# Minibinder variants against a Bacteroidales DUF4251 domain-containing protein

The target was a DUF4251 domain-containing protein from Bacteroidales.

Target sequence: MLIFCINIVASSQVIEEPIPKFAEKLLTLNKASSENNITNHGFRVLTSDELISLGYDEESLGNLIVGIGDSRITCKIQTNLTGRYVEKVIVGGVRYLNARYMADEYLTAGYTMDKEKSRGNEMIFVKQTDKYNYFAFIEFIVNPNMCMANATFKRVARK

Starting binder sequence: MTKEERIIILNLKLIKLQSKDSVDYFQALYEAGEDEDTIKKRYEESKKKREKVKKELFEVVNE

Folding the sequences together gives this model.
């Protein structure tokens, strides 16, 4: 058997789907639904006291949800002022065998890499659909044994 | 504090610093084809802070 399955890539119990699919779903939700979504995945949502301890301003807490999962995974959801929709999703601490495996996850999800704006340990991926442009900004650290990435997702309606 | 807890805390600091600066800058460049000086400045300031945290995170991960 020469076929190696994706099981050699580190997986998290809180996010079993591809990272772009997880984040893109959250971008379709309001604040309450997005919190329920990550709680159902198994994230622990940080309290107001924990967020203040990290340095967030009290007035910004109404537009944020921050969760801790397993295996170093973290998630941050930013909403508009009224909480009607999610504006940005950050998924942090995601491990890959290397940066190529990381990039392949986004390519498989329909993104293309912006080679002009990707540099060093930062990558920019863009996906165009009929209604939206999706942007993924990824920063990562690499050693010989793994790549650990934080990815920020946003979508913008097309004109 | 354990190694894993230190890694999680550093990642939480990174995602706090990452907020809106980088993806907004690159989205603006993609849509307009132009640098916007204010967005670029915020990205560069955030990047300086994030590089310090990423260096510490890299060291902890490699312990």
């Amino acid at each position: 058997m020469l076929i190696f399955c994706i099981n050699i890539v580190a997986s998290s119990q809180v996010i079993e789907e591809p990272i772009p699919k997880f984040a893109e779903k959250l971008l379709t939700l309001n604040k309450a639904s997005s919190e329920n979504n990550i709680t159902n995945h198994g994230f622990r949502v940080l309290t107001s006291d924990e967020l203040i301890s990290l340095g967030y301003d009290e007035e910004s807490l109404g537009n944020l949800i921050v969760g801790i999962g397993d295996s170093r995974i973290t998630c941050k959801i930013q909403t508009n002022l009224t909480g009607r929709y999610v504006e940005k999703v950050i998924v942090g601490g995601v491990r890959y065998l290397n940066a190529r495996y990381m990039a392949d996850e986004y390519l498989t999800a329909g993104y293309t890499m912006d080679k002009e704006k990707s540099r060093g340990n930062e990558m920019i991926f863009v996906k165009q659909t009929d209604k939206y442009n999706y942007f993924a900004f990824i920063e990562f650290i690499v050693n010989p044994n793994m790549c650990m990435a934080n990815a920020t997702f946003k979508r913008v309606a097309r004109k | 504090m354990t190694k894993e807890e230190r890694i999680i805390i550093l990642n939480l600091k990174l995602i706090k610093l990452q907020s809106k600066d980088s993806v907004d800058y690159f989205q603006a460049l993609y849509e307009a084809g132009e640098d916007e000086d204010t967005i670029k400045k915020r990205y560069e300031e955030s990047k300086k802070k994030r590089e310090k945290v990423k260096k510490e995170l890299f060291e902890v991960v490699n312990e």

Every structure and effect reported here came from computational prediction of the interface, not from measurement.

## The binder's helices on the target's strands

The first variant carried the binder mutations p.Phe26Ile and p.Glu51Gln, and its predicted binding was weaker than that of the starting design, which remained the incumbent. Phe26 had rested against target Lys117, Ile124 and Phe137; isoleucine exchanged the Lys117 contact for Phe135. Gln51 removed a negative charge near target Glu122, but binder Val23 lost contact with target Lys88 and Phe137. The broad phenyl ring may have supported this patch better.

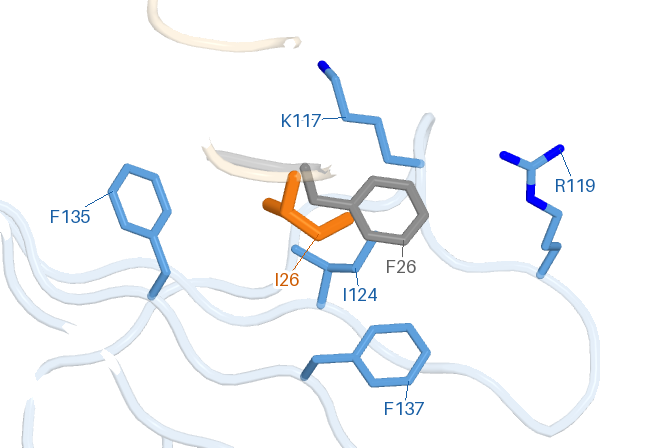
Position 26 with p.Phe26Ile, old side chain gray and new orange, beside target Lys117, Ile124, Phe135 and Phe137 in blue. Dashes in these pictures mark polar contacts in a single prediction; the text goes by what most predictions agree on, which may be fewer bonds.

With p.Glu4Trp, p.Ile15Trp, p.Ser22Met and p.Lys54Ser, predicted affinity decreased sharply. In the incumbent, Glu4 and Lys54 formed salt bridges with target Arg72 and Glu139, respectively, Ile15 lay against target Lys76 and Ile90, and Ser22 met target Phe137. The variant could not be placed reliably on the target, so crowding and lost charge pairing were only possible explanations.

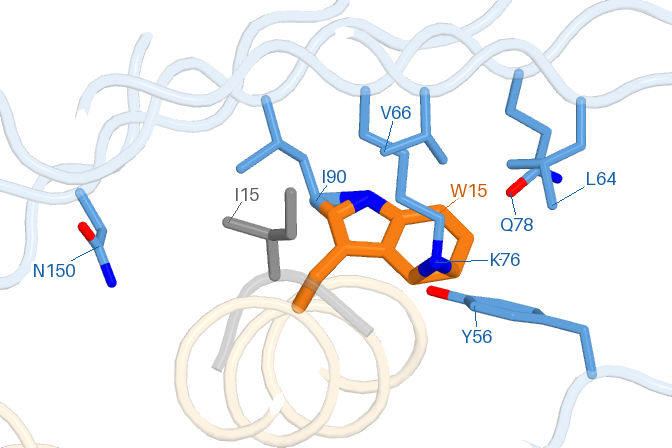
The p.Ile15Trp site with target Tyr56, Val66, Lys76 and Ile90.

Had p.Ile8Gly, p.Leu14Ser, p.Lys20Asp and p.Lys47Asn been adopted, the target would have been held more weakly, according to the prediction. Gly8 only grazed target Ile68 and Arg72, which isoleucine had covered, and Asn47 gave up a salt bridge with target Glu122. New hydrogen bonds from Ser14 to target Asn150 and from Asp20 to target Gln78 apparently did not compensate.

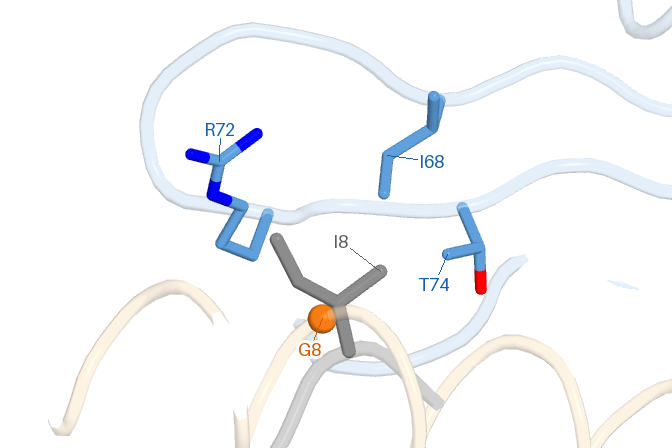
The p.Ile8Gly site with target Ile68, Arg72 and Thr74.

For p.Asn11Ser with p.Ile15Tyr, the computed effect was strongly unfavorable for binding. Asn11 had hydrogen-bonded to target Asn150, a helical turn away from binder Ile15. No dependable model of the complex emerged to show the new contacts. Tyrosine, like tryptophan earlier, may have been too bulky beside target Lys76 and Ile90, although neither was tested alone.

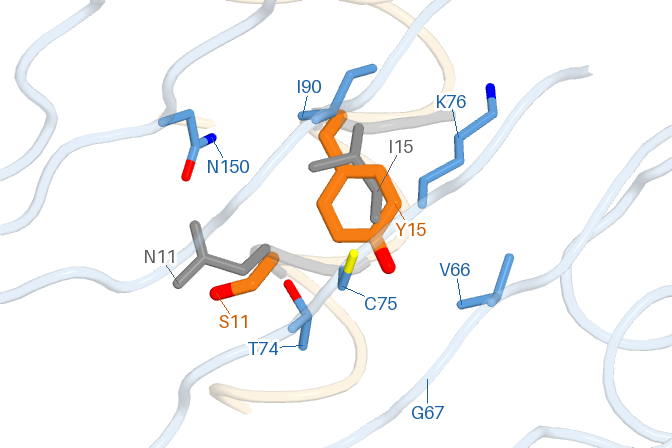
Mutations p.Ile15Tyr and p.Asn11Ser with target Thr74, Lys76, Ile90 and Asn150.

## The end of helix 1 and the turn into helix 2

The variant with p.Gln18Leu and p.Ser19Gly had stronger predicted binding than the incumbent and replaced it. Gln18 had packed against target Phe137; leucine kept that contact and also reached Ile90 and Asn150. Ser19 had only brushed the surface, whereas the Gly19 backbone hydrogen-bonded to target Gln78 and Lys88. Leucine plausibly suited the largely nonpolar patch while glycine let the helix end approach closely, but their contributions were not separated.

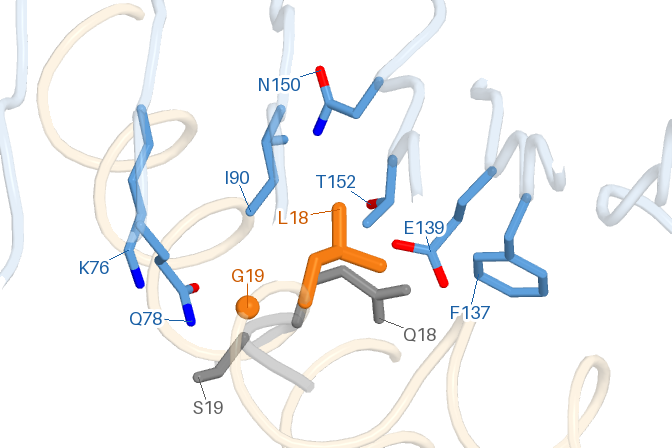
Mutations p.Gln18Leu and p.Ser19Gly with target Gln78, Ile90, Phe137 and Asn150.

The modelled affinity of the p.Gly19Lys, p.Val23Asn variant fell steeply. Lys19 lost glycine's backbone hydrogen bonds and found no lasting partner, perhaps because it brought bulk and positive charge near target lysines. Val23 had nestled among target Lys88, Phe135, Phe137, Thr152 and Lys154, but polar asparagine merely skimmed the two lysines. Binder Asp24 also lost its salt bridge with target Lys88.

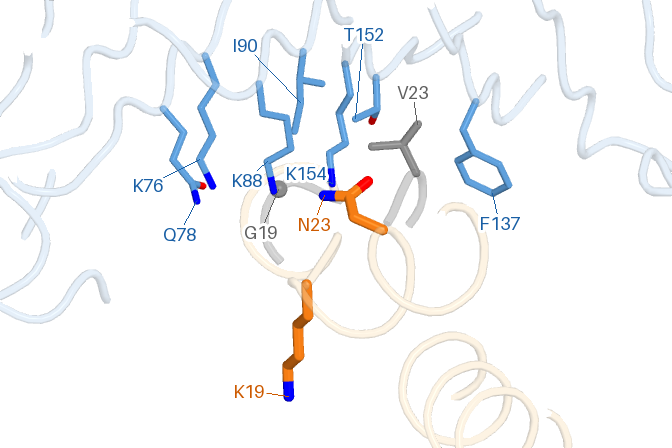
Mutations p.Val23Asn and p.Gly19Lys with target Gln78, Lys88, Phe137 and Lys154.

Adopting p.Lys20Leu, p.Ser22Arg, p.Asp24Arg and p.Lys47Arg was predicted to loosen the hold on the target. Asp24 had paired with target Lys88 and Lys154, and arginine, which those lysines would tend to repel, made no stable contact. Arg47 lost the salt bridge to target Glu122. Arg22 still met target Phe137 and position 20 had little contact to lose, leaving the broken charge pairs as the likelier cause.

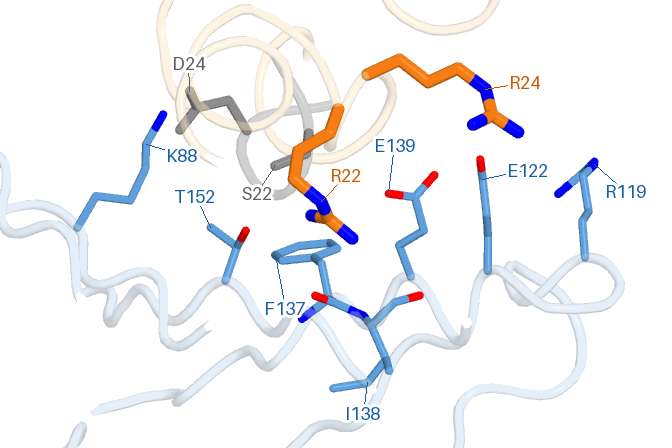
Mutations p.Ser22Arg and p.Asp24Arg with target Lys88, Glu122, Phe137 and Glu139.

The predicted effect of p.Gly19Asp with p.Arg50Tyr was highly unfavorable for binding. Asp19 formed salt bridges with target Lys76 and Lys88 in place of glycine's backbone hydrogen bonds. Tyr50 hydrogen-bonded to target Asn150 but surrendered arginine's salt bridges with target Glu122 and Glu139. Either the added bulk at 19 or the missing charge at 50 could have outweighed the gains.

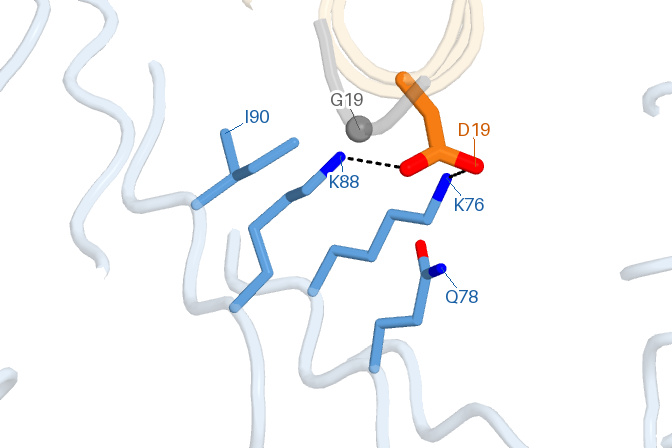
The p.Gly19Asp site with target Lys76, Gln78, Lys88 and Ile90.

Binding of the variant carrying p.Val23Ile, p.Leu29Asp, p.Lys54Ile and p.Glu59Lys was computed to be on par with that of the incumbent, which stayed. Ile23 extended valine's contacts to target Ala136 and Phe153, and Asp29 added a salt bridge with target Lys117. Ile54 still lay against target Glu139 and Ile141, without lysine's salt bridge, while position 59 remained unengaged. The changes may have cancelled or each mattered little.

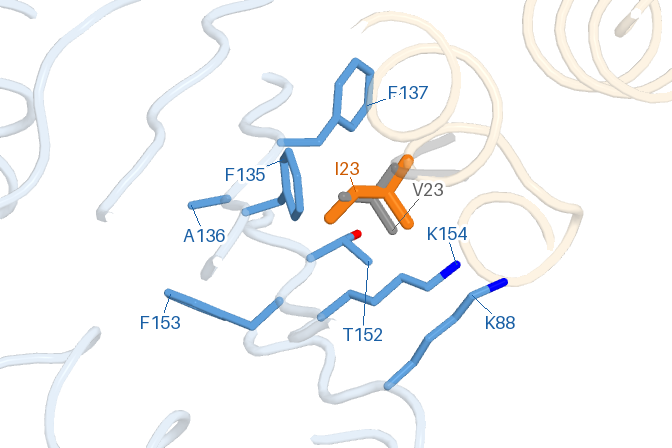
The p.Val23Ile site with target Phe135, Ala136, Phe137 and Phe153.

## Along helices 1 and 3

Predicted affinity decreased greatly with p.Ile15Tyr and p.Asn62Leu. The incumbent's Ile15 sat against target Thr74, Lys76 and Ile90, whereas Asn62 scarcely reached target Asn143 and Pro144. The variant's placement was too uncertain to interpret, but another setback with an aromatic residue at 15 suggested limited room there.

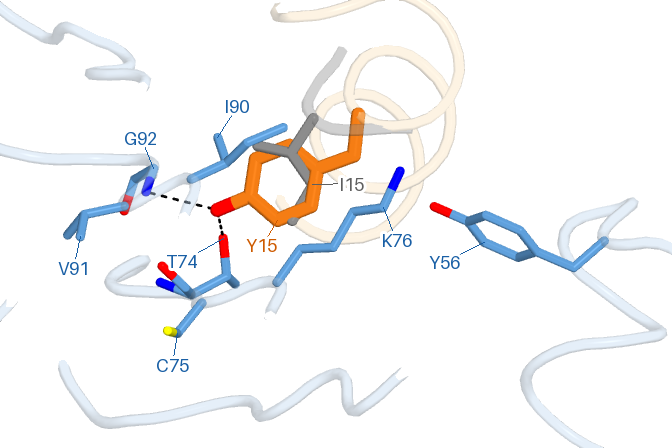
The p.Ile15Tyr site with target Tyr56, Thr74, Lys76 and Ile90.

With p.Leu12Ile, p.Lys47Val, p.Arg50Gly and p.Leu57Val, the target was expected to be held far more weakly. Leu12 had covered target Leu54, Ile68 and Thr74, and Leu57 had touched target Ile141. Lys47 and Arg50 had supplied positive charge to the acidic patch at target Glu122 and Glu139. No trustworthy bound arrangement was obtained. Besides removing salt bridges, the mutations introduced glycine and beta-branched residues, which might have destabilized the helices.

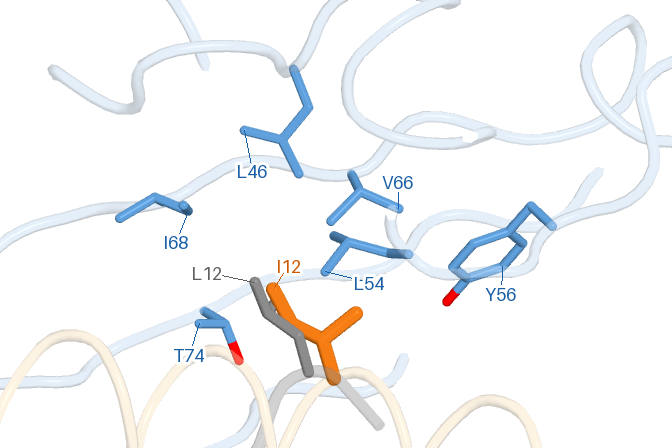
The p.Leu12Ile site with target Leu46, Leu54, Ile68 and Thr74.

For p.Asn11Gln, p.Tyr30Phe, p.Ser46Asn and p.Lys54Ile, the modelled effect was favorable for binding, and this variant became the incumbent. Gln11 traded a hydrogen bond with target Asn150 for packing against Met148. Phe30 stayed on target Val126 and Phe135 and leaned against Gln128, to which tyrosine had hydrogen-bonded. Ile54 kept its packing on target Glu139 and Ile141 without the salt bridge, and position 46 had no persistent partner before or after. Nonpolar contact may have served these sites well, though no single mutation could be credited.

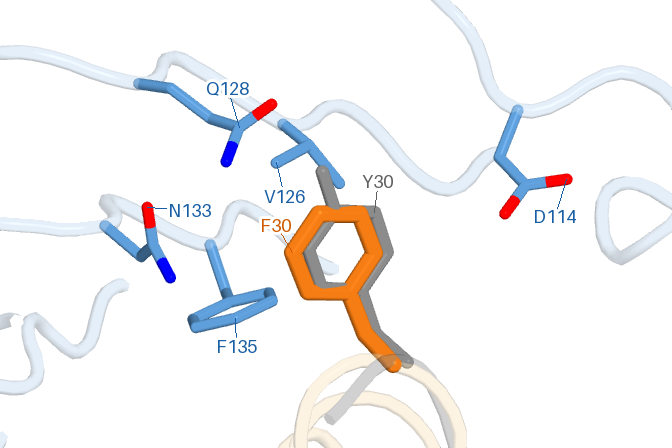
The p.Tyr30Phe site with target Val126, Gln128 and Phe135.

## The target's aromatic patch and the surface under helix 1

The variant combining p.Val23Ile and p.Leu29Asp had weaker predicted binding than the new incumbent. Ile23 added contact with target Phe153. Asp29 touched target Lys117, as leucine had, but this time formed no salt bridge, and binder Gly19 lost its hydrogen bond to target Gln78. An unpaired carboxylate may have been a poor substitute for leucine.

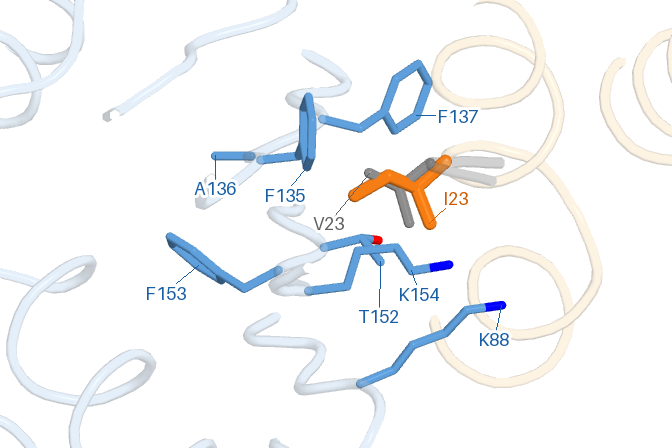
The p.Val23Ile site with target Lys88, Phe135, Phe137 and Phe153.

Predicted affinity was maintained with p.Val23Ile and p.Asn62Asp, and the incumbent was kept. Ile23 reached target Ala136 and Phe153 as well as valine's partners, while Asp62 dropped a hydrogen bond with target Asn145. Isoleucine thus seemed tolerated at 23, pointing tentatively to Asp29 as the preceding variant's liability.

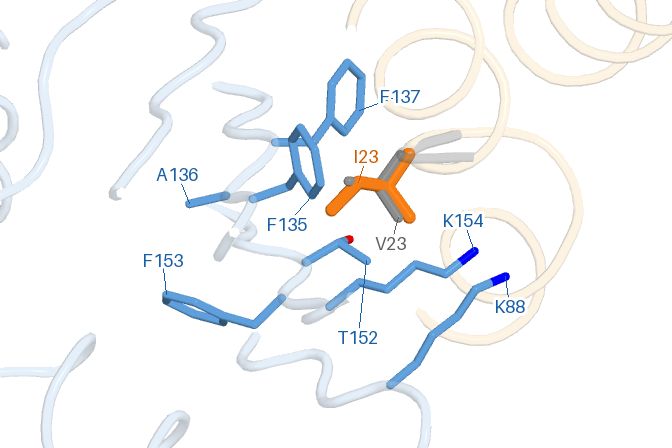
The p.Val23Ile site with target Ala136, Thr152, Phe153 and Lys154.

Had p.Lys16Val, p.Gly19Thr, p.Tyr25Glu and p.Phe30Val been adopted, the modelled hold on the target would have been much weaker. Val16 touched target Leu54 and Tyr56 but lost lysine's hydrogen bond to the target Gly55 backbone. Thr19 forfeited glycine's backbone bonds, Val30 fell short of target Val126, Gln128 and Phe135, and position 25 remained out of steady contact. The whole binder shifted, possibly reflecting too much bulk at 19 and too little at 30.

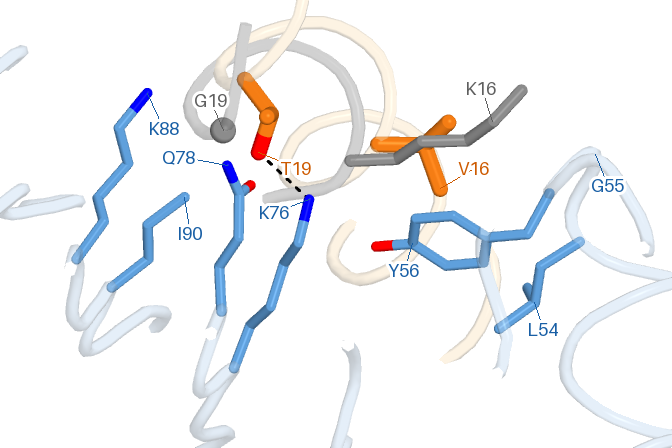
Mutations p.Lys16Val and p.Gly19Thr with target Gly55, Tyr56, Gln78 and Lys88.

Together, p.Ile7Leu, p.Ile15Met, p.Lys16Arg and p.Ile54Leu had a strongly unfavorable predicted effect on binding. Leu7 stayed on target Arg72, Met15 spread onto target Thr74 and Cys75, and Arg16 hydrogen-bonded to the backbone of target Leu54 instead of Gly55. The binder's own Leu54 lost target Glu139, while its Leu18 and Gly19 lost target Ile90 and Gln78, respectively. Methionine may have nudged helix 1, but these modest changes did not explain so large a decline.

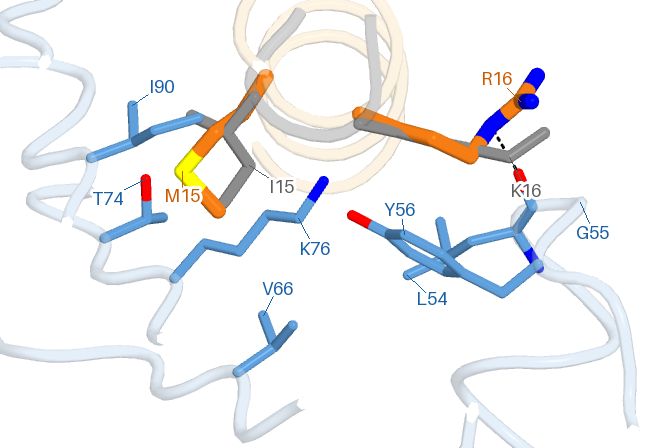
Mutations p.Ile15Met and p.Lys16Arg with target Leu54, Tyr56, Thr74 and Ile90.

The variant with p.Ser22Thr, p.Val23Ile, p.Phe30Tyr and p.Asn62Asp was about level with the incumbent in predicted binding and was not carried forward. Thr22 kept serine's contact with target Phe137, Ile23 again added target Ala136 and Phe153, and Tyr30 restored the hydrogen bond to target Gln128. Asp62 lost its bond to target Asn145. Binder Gly19 lost its backbone bonds too, perhaps offset by new ones from binder Ile15 and Lys16 to target Lys76.

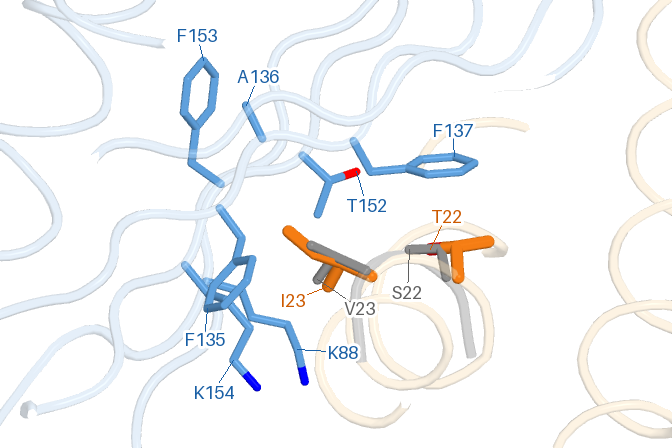
Mutations p.Val23Ile and p.Ser22Thr with target Lys88, Phe135, Phe137 and Lys154.

## The whole interface

The best design carried p.Asn11Gln, p.Gln18Leu, p.Ser19Gly, p.Tyr30Phe, p.Ser46Asn and p.Lys54Ile. Its predicted binding was far stronger than the starting design's, and its interface was modelled with confidence.

Final binder sequence: MTKEERIIILQLKLIKLLGKDSVDYFQALFEAGEDEDTIKKRYEENKKKREKVIKELFEVVNE

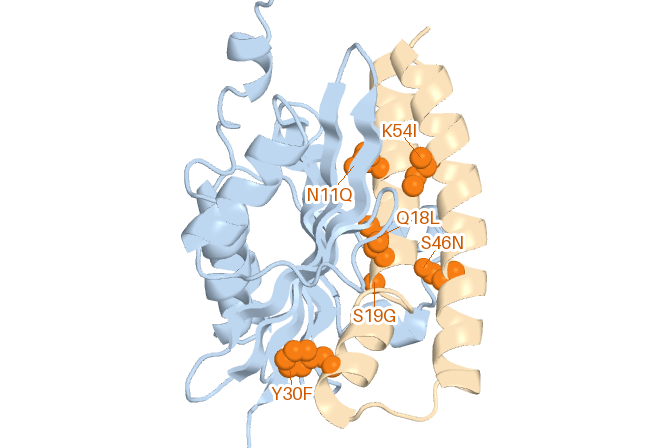
The final complex, target pale blue and binder pale orange, with side chains that differ from the start as orange spheres.

On binder helix 1, the predictions favored aliphatic side chains: Ile8 and Leu12 over target Ile68, and Ile15 and Leu18 around target Ile90. These were followed by Gly19, whose backbone met target Gln78 and Lys88. On helix 2, they favored valine or isoleucine at 23, phenylalanine at 26 and either phenylalanine or tyrosine at 30, covering the surface around target Phe135 and Phe137. On helix 3, isoleucine at 54 fitted against target Ile141.

The favored designs also kept complementary charges: binder Glu4 with target Arg72, binder Asp24 with target Lys88 and Lys154, and binder Lys47 and Arg50 at the target's Glu122 and Glu139 patch.

The predictions argued against aromatic residues or methionine at 15, side chains larger than serine at 19, asparagine at 23, smaller residues at 8, 26 or 30, and disrupting those charge pairs. Added contacts alone did not guarantee stronger predicted binding. Because every variant combined mutations, these preferences remained inferences, best supported at positions 15 and 19, where the pattern recurred.